Q: The target is the CZB domain-containing protein from Hydrogenophaga sp.

Target sequence: MNIKNALFQRLLARWSRQSVTISDPSPAEPPAAAPVLSPAPAPQIDRLEVQGAIIEHLEWCVRFNERLSRERHTDQDLPDLPGADDSGLGQWLKRSRDGAPGQHPLFADLEREHQRFHVLADKALMLADSGHMHLASTLLNTDFERSRARLLDILRTLQRG

Starting binder: FEEKVRALREFIADARANATILPGHYESLEEIAERKAGVARRLMEDGDPDSPRDRFRLSFALKLMDEVKEAAPEAIALEQ

In silico complex, binder last:
């Protein structure tokens, strides 16, 4: 049981680190010494709840990517892409503001970045729908991706406690 | 590409086999991975490489596939 956890951490660390750099970096995998050896339970934030919030955000991003192809579809903007407050992550933020996540120093930054992310997404869609796809692409590849990466970084930090 | 898809499938299956993600979260992560792999595969076959829309959508699909991995390891660290 405990041995599987240690081996699992090494396997995941090796594979997960590829997402930080595309190349196969040297395997200075720290997690073996990581939080398992910090026995203090991280008590305030339910990490499985944060995982759910991350997954809801990724599902939203899936739908956003599908929405970007819409130039070729009929206009059926049936709201298959919720706004910030109606998104799963947005709803989680509302539920969590009064709980343990809301007490974390980065929670305000998370809320701010989530709003910024949705502002950028809306702007990109407006540009794409107006025939300005080069401008939309520039925004998507720069500010949008940077905001999305920071949003995910904050979520992972909260998950770690 | 297909190598990366196989690696992602194996990663998700390992996470489930080792009880590192909740069953509902496993199903969601698996669906995200498979849908974005499908989008990427379609764009590589039928997309227009000169289209900024298709280029971003392909790049984004690949990033989302990678980010599934990020979601699972953090949950394991919290399992207890």
């Amino acid at each position: 049981m405990n041995i599987k956890n240690a081996l699992f951490q090494r396997l995941l660390a090796r594979w997960s680190r590829q997402s930080v750099t595309i190349s196969d970096p040297s395997p200075a995998e720290p997690p073996a010494a990581a939080p398992v050896l910090s026995p203090a339970p991280a008590p305030q934030i339910d990490r499985l709840e944060v995982q759910g919030a991350i997954i809801e955000h990724l599902e939203w991003c899936v739908r956003f990517n599908e929405r970007l192809s819409r130039e070729r579809h009929t206009d059926q903007d049936l709201p298959d892409l919720p706004g910030a407050d109606d998104s799963g992550l947005g709803q989680w933020l509302k539920r969590s503001r009064d709980g343990a996540p809301g007490q974390h120093p980065l929670f305000a930054d998370l809320e701010r970045e989530h709003q910024r992310f949705h502002v950028l997404a809306d702007k990109a869609l407006m540009l794409a729908d107006s025939g300005h796809m080069h401008l939309a692409s520039t925004l998507l590849n720069t500010d949008f991706e940077r905001s999305r990466a920071r949003l995910l970084d904050i979520l992972r930090t909260l998950q770690r406690g | 590409f297909e190598e990366k898809v196989r690696a992602l499938r194996e990663f998700i299956a390992d996470a489930r086999a080792n009880a590192t993600i909740l069953p509902g979260h496993y199903e969601s992560l698996e669906e995200i991975a498979e849908r974005k792999a499908g989008v990427a595969r379609r764009l590589m076959e039928d997309g227009d490489p000169d289209s900024p829309r298709d280029r971003f959508r392909l790049s984004f699909a690949l990033k989302l596939m990678d980010e599934v991995k990020e979601a699972a390891p953090e949950a394991i660290a919290l399992e207890q």

All structures and binding outcomes here are predictions, with no experiment behind them.

What does Arg53Trp, in the binder's third helix, do?

A: It is expected to reduce affinity, so the starting design remains the parent sequence. Both side chains touch the target's Leu68 and Met133, but tryptophan trades Ser69 and Glu71 for Ala128, Ala136, Ser137 and Leu140. Flexible, charged arginine may suit this partly polar patch better than a rigid ring.

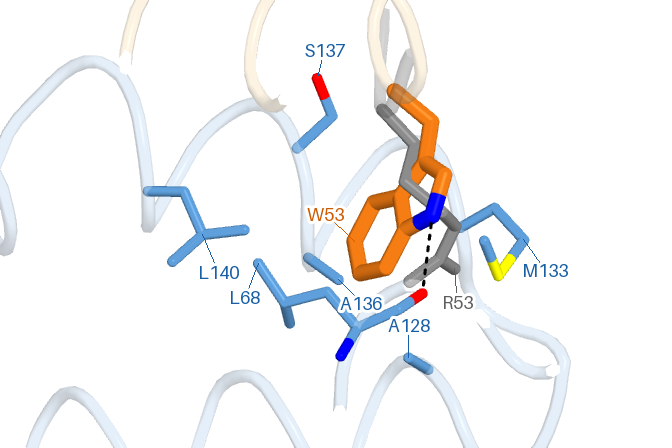
Arg53Trp near the target's Leu68, Met133 and Leu140, with the old side chain gray, the new one orange and target residues blue. Dashes in these pictures mark polar contacts in a single prediction; the text follows the consensus of the predictions, so the two can differ.

Q: What about Lys36Leu, in the second helix?

A: This mutant ranks higher and becomes the parent sequence. Both residues lie against the target's Val62. Leucine probably suits that nonpolar neighbor because it covers it without bringing along a charge that needs water or a partner.

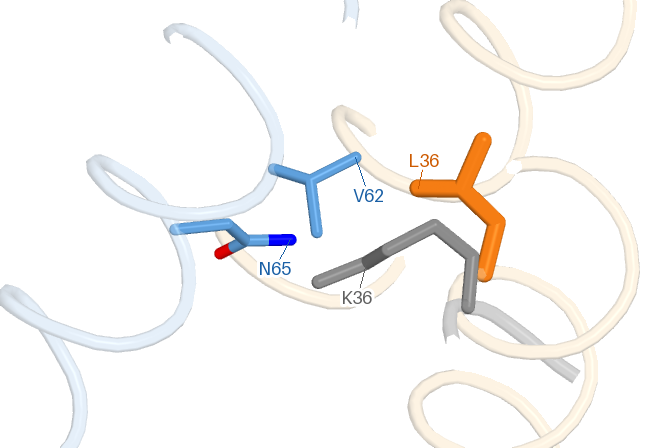
Lys36Leu beside the target's Val62 and Asn65.

Q: And Ala75Ser, late in the third helix?

A: It scores below the parent sequence. Neither residue makes lasting contact with the target, so the interface offers no explanation. Serine's weaker preference for helices could matter.

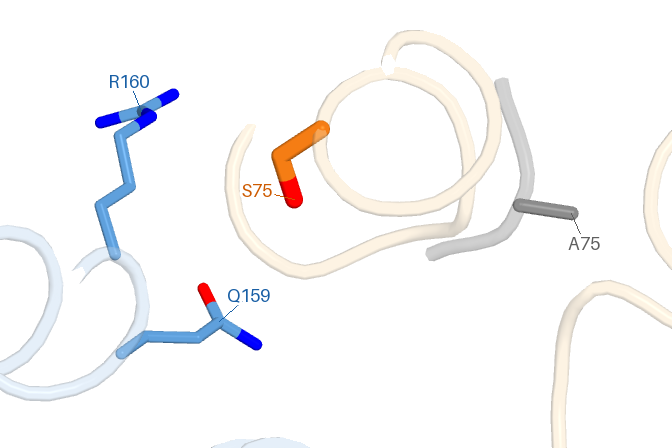
Ala75Ser with the target's Gln159 and Arg160.

Q: How does Leu22Ala, in a loop, fare together with Glu31Arg in the second helix?

A: The pair is expected to enhance affinity, and both changes join Lys36Leu in the parent sequence. Alanine gives up most of leucine's contact with the target's Leu48. Arg31 forms a salt bridge with the target's Glu59, where glutamate had no steady partner. That charge match is a plausible benefit, but neither change is tested alone.

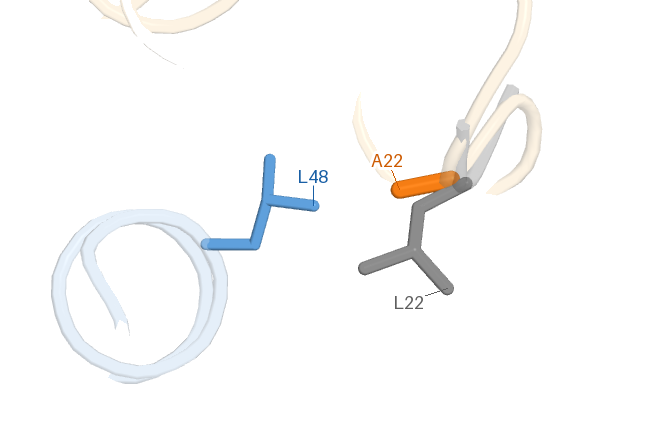
Leu22Ala next to the target's Leu48.

Q: What happens with Arg57Gln, in the third helix?

A: It is predicted to destabilize the complex greatly. Arginine hydrogen-bonds to both the side chain and the backbone of the target's Asn65. Glutamine still touches Asn65, Leu68 and Ser69, but only the bond from its own backbone survives. The shorter side chain seems a poor substitute for arginine's reach and hydrogen-bond donors.

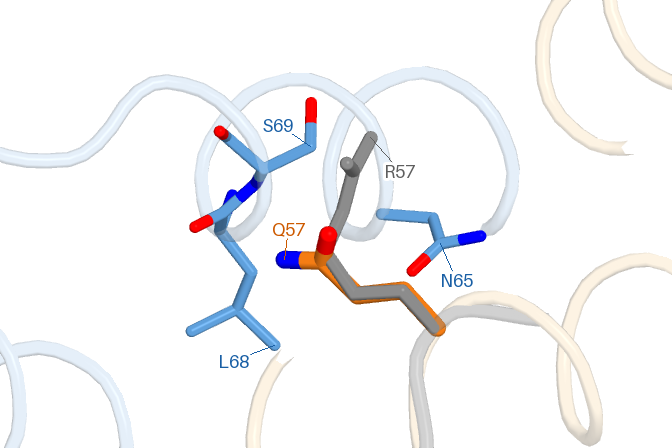
Arg57Gln with the target's Asn65, Leu68 and Ser69.

Q: How does Ser28Gln, in the second helix, compare?

A: It ranks about level, and the parent sequence stays. Serine only grazes the target's Ile55 and Glu59, while glutamine rests against Ile55. The binder's Arg35 also replaces Arg31 in the salt bridge to Glu59, so contacts seem to be rearranged with little net gain.

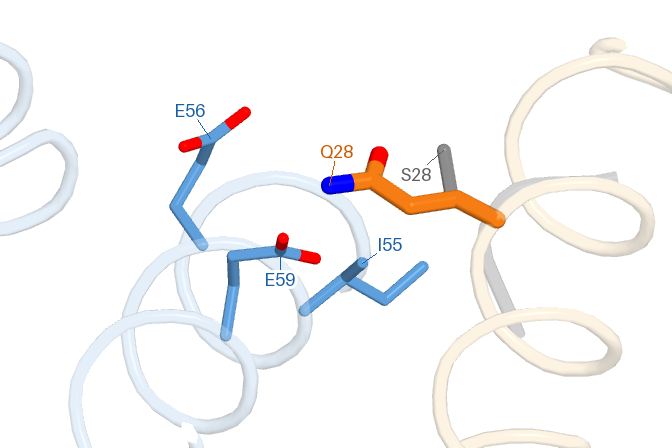
Ser28Gln near the target's Ile55, Glu56 and Glu59.

Q: What about Phe56Tyr with Glu74Arg, both in the third helix?

A: Predicted affinity is essentially unchanged, and neither is kept. Tyrosine retains phenylalanine's contacts with the target's Leu68 and Leu140 but exchanges Phe144 for Asn141. Glu74 only brushes the target's Gln159, and arginine finds no steady partner. The pair's result cannot show whether each change is neutral.

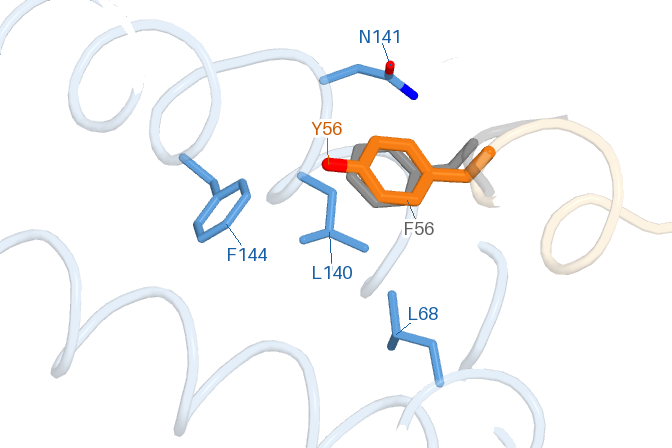
Phe56Tyr among the target's Leu68, Leu140, Asn141 and Phe144.

Q: And Phe56Tyr alone?

A: That is computed to be unfavorable. The ring keeps the target's Leu68, Leu140 and Phe144 as neighbors and adds a hydrogen bond to Glu145. That bond may not repay the cost of taking a hydroxyl out of water in a largely nonpolar site. Arg74 may have offset this in the previous mutant, though its contacts don't show how.

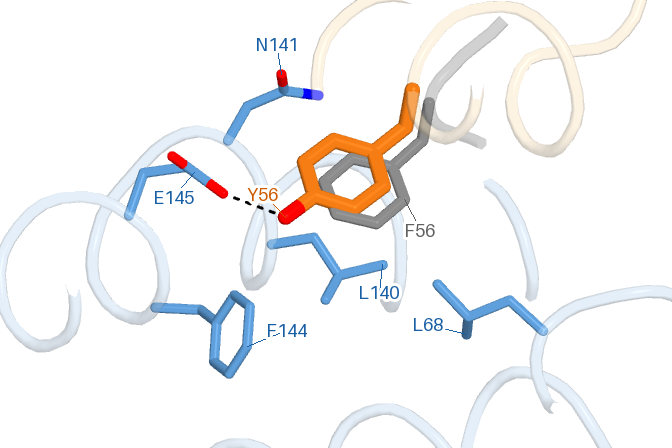
Phe56Tyr with the target's Leu68, Leu140, Phe144 and Glu145.

Q: What does His25Phe do in the second helix?

A: The mutant ranks lower. Phenylalanine preserves histidine's contacts with the target's Gln51, Gly52 and Ile55 and adds Leu48, but it cannot hydrogen-bond to Gln51. The polar link appears to be worth more than the extra nonpolar contact.

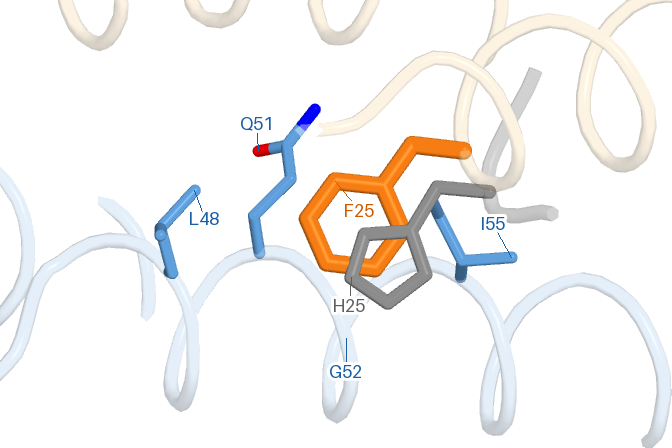
His25Phe beside the target's Leu48, Gln51, Gly52 and Ile55.

Q: And Lys4Phe, in the first helix?

A: Affinity is expected to fall. Lysine lies along the target's Trp15, Ser16 and Ser19 and hydrogen-bonds to the Trp15 backbone. Phenylalanine touches Leu12 and Trp15 but loses the bond and the serines, suggesting that this spot prefers a long side chain with a polar tip.

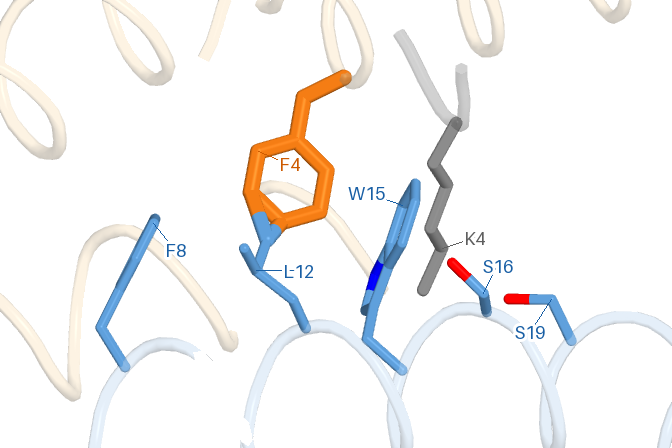
Lys4Phe near the target's Leu12, Trp15, Ser16 and Ser19.

Q: How does Phe56Gln fare?

A: It scores far below the parent sequence. Glutamine hydrogen-bonds to the target's Ser137 and Asn141 and touches Met133 and Leu140, but leaves Leu68 and Phe144. The binder's neighboring Arg57 also loses hydrogen bonds to the target's Asn65. As with tyrosine, new polar bonds seem a poor trade for a plain aromatic ring here.

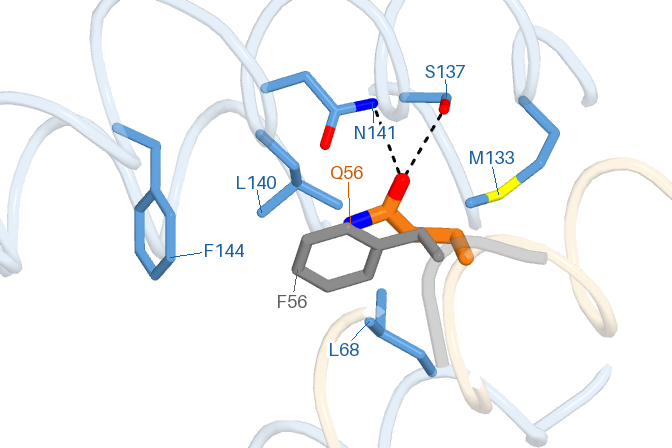
Phe56Gln among the target's Leu68, Ser137, Leu140, Asn141 and Phe144.

Q: What about Val68Phe, in the third helix?

A: It is computed to be strongly unfavorable. Valine scarcely reaches the target's Leu58, whereas phenylalanine presses against it. The binder shifts, and its Arg31 loses the salt bridge to the target's Glu59. The ring probably needs more room than the original arrangement allows.

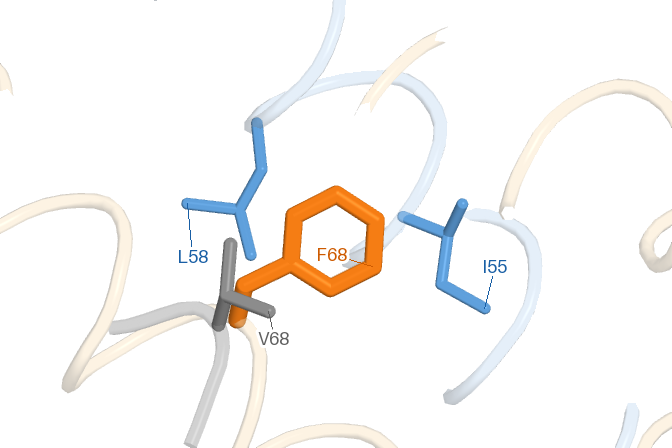
Val68Phe with the target's Ile55 and Leu58.

Q: What if Ser28Gln and Phe56Tyr are combined?

A: Together they rank below the parent sequence. Gln28 reaches the target's Ile55 and hydrogen-bonds to Glu56 and Glu59, while Tyr56 again bonds to the target's Glu145. The result fits the single changes, with glutamine roughly neutral and tyrosine the likely cost, despite the added hydrogen bonds.

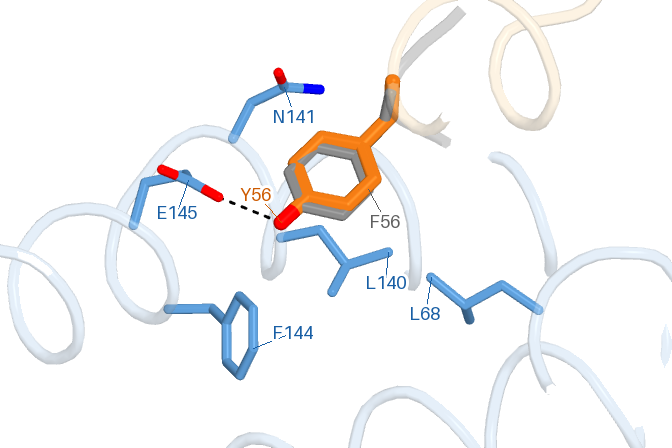
Phe56Tyr beside the target's Leu68, Leu140, Phe144 and Glu145.

Q: And Glu27Arg, in the second helix, with Arg57Gln?

A: This pair is predicted to destabilize the complex, though less than Arg57Gln alone. Position 27 has no steady target contact with either residue. Gln57 keeps a bond to the backbone of the target's Asn65 this time, but lacks arginine's bond between the side chains and its contact with Leu68. The retained bond may soften the loss, while any role for Arg27 is unclear.

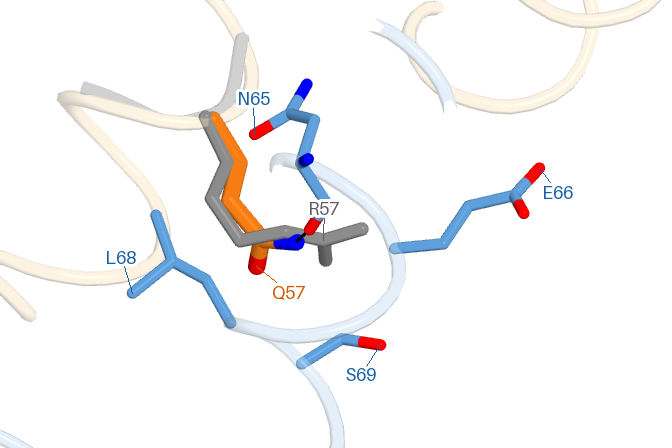
Arg57Gln near the target's Asn65, Glu66, Leu68 and Ser69.

Q: What comes of Leu29Tyr in the second helix plus Phe60Leu in the third?

A: They are expected to reduce affinity. Tyr29 keeps leucine's contact with the target's Ile55 and adds a hydrogen bond to Gln51. Leu60 still meets the target's Asn65 and Arg148, but loses phenylalanine's hold on Cys61, Phe64 and Phe144, and the binder moves. An underfilled pocket is a plausible cause, though the two changes cannot be separated.

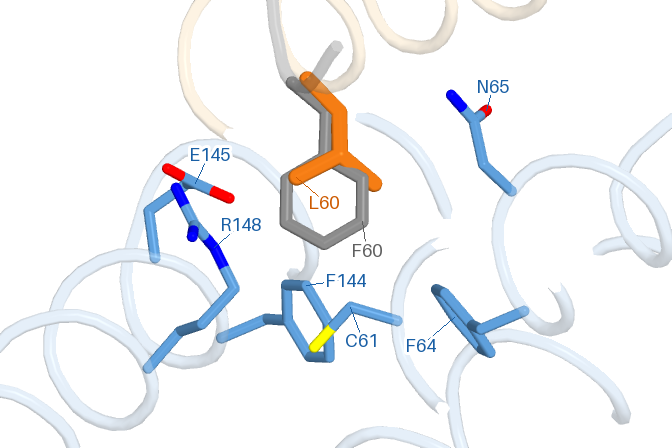
Phe60Leu with the target's Cys61, Phe64, Asn65, Phe144 and Arg148.

Q: How about Arg35Leu, in the second helix?

A: It scores below the parent sequence. Leucine keeps contact with the target's Val62 and adds Arg63, but gives up the salt bridge to Glu66. The binder's Arg42 picks up Glu66, apparently without making up the difference. Arginine probably fits because it offers both a nonpolar stem and a charged tip.

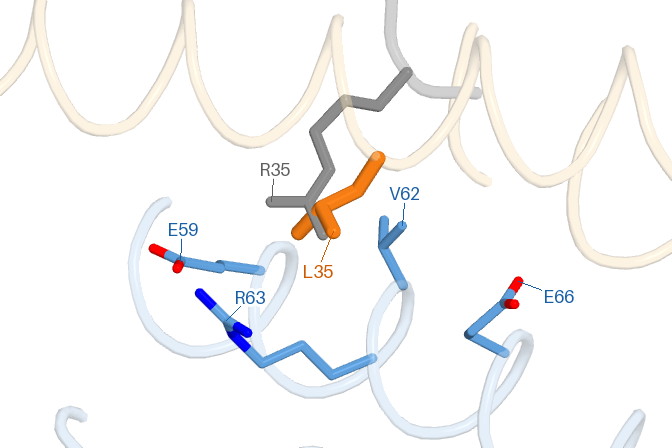
Arg35Leu beside the target's Val62, Arg63 and Glu66.

Q: And Leu58Ile with Leu62Tyr, both in the binder's third helix?

A: The mutant ranks lower. Both positions still touch the target's Leu11, but Ile58 loses Phe8, Tyr62 loses Leu12 and Trp15, and the binder settles differently. Isoleucine branches closer to the backbone and tyrosine is bulkier, so either could spoil the fit against this nonpolar helix face.

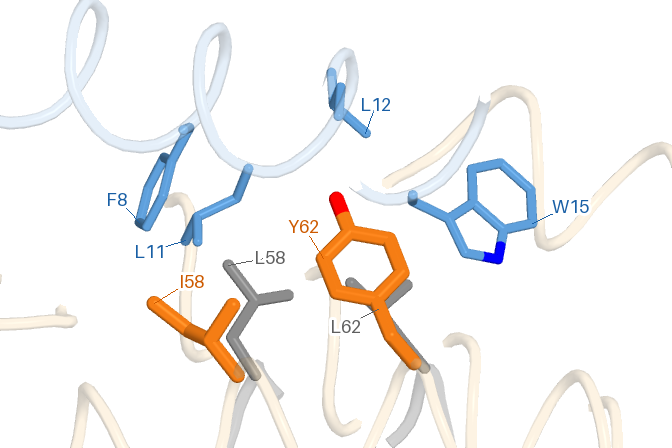
Leu62Tyr and Leu58Ile against the target's Phe8, Leu11, Leu12 and Trp15.

Q: What does Phe60Tyr do?

A: It is predicted to destabilize the complex severely. Tyrosine stays against the target's Cys61, Asn65, Phe144 and Arg148, but loses Phe64 and gains no hydrogen bond. The pocket probably accommodates an unpaired hydroxyl poorly. Farther away, the binder's Phe1 and Lys4 lose close contact with the target's Trp15.

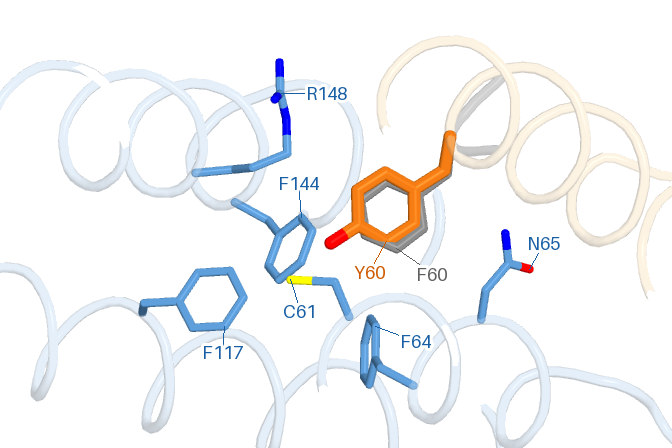
Phe60Tyr among the target's Cys61, Phe64, Asn65, Phe117, Phe144 and Arg148.

Q: Which design ranks highest overall?

A: The one carrying Leu22Ala, Glu31Arg and Lys36Leu. It ranks far above the starting binder, and its interface is predicted with confidence.

Final sequence: FEEKVRALREFIADARANATIAPGHYESLERIAERLAGVARRLMEDGDPDSPRDRFRLSFALKLMDEVKEAAPEAIALEQ

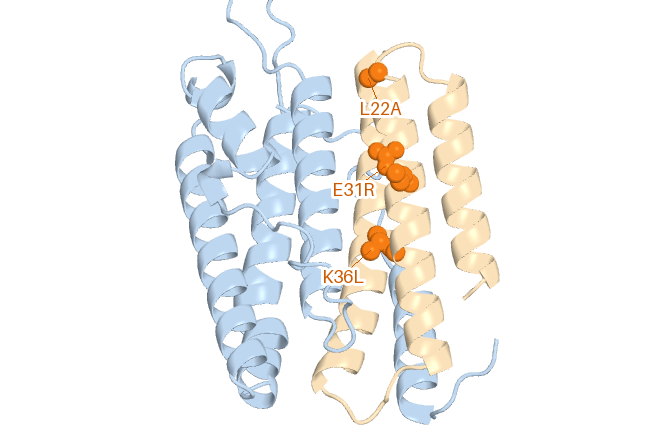
The final complex, with the target pale blue, the binder pale orange and the side chains that differ from the start as orange spheres.

Q: What does this target want from a binder?

A: The predictions favor a third helix anchored by Phe56, against the target's Leu68, Leu140 and Phe144, and by Phe60, in the pocket around the target's Cys61, Phe64 and Phe144. Between them, the binder's Arg57 supplies hydrogen bonds to the target's Asn65. The binder's Leu58 and Leu62 cover the target's nonpolar N-terminal helix, although they are only tested together.

Along the second helix, the predictions favor nonpolar Leu36 against the target's Val62, and His25 bonding to Gln51. Positive charge suits the target's acidic residues, with Arg35 meeting Glu66 and, less certainly, Arg31 meeting Glu59. Elsewhere, the binder's Lys4 and Arg53 rank above aromatic replacements.

The changes to avoid are polar groups on the anchoring phenylalanines, a large ring at binder position 68, and substitutions that give up these hydrogen bonds or the bridge to Glu66. Added contacts alone are a poor guide, since several mutants gain them and still rank lower.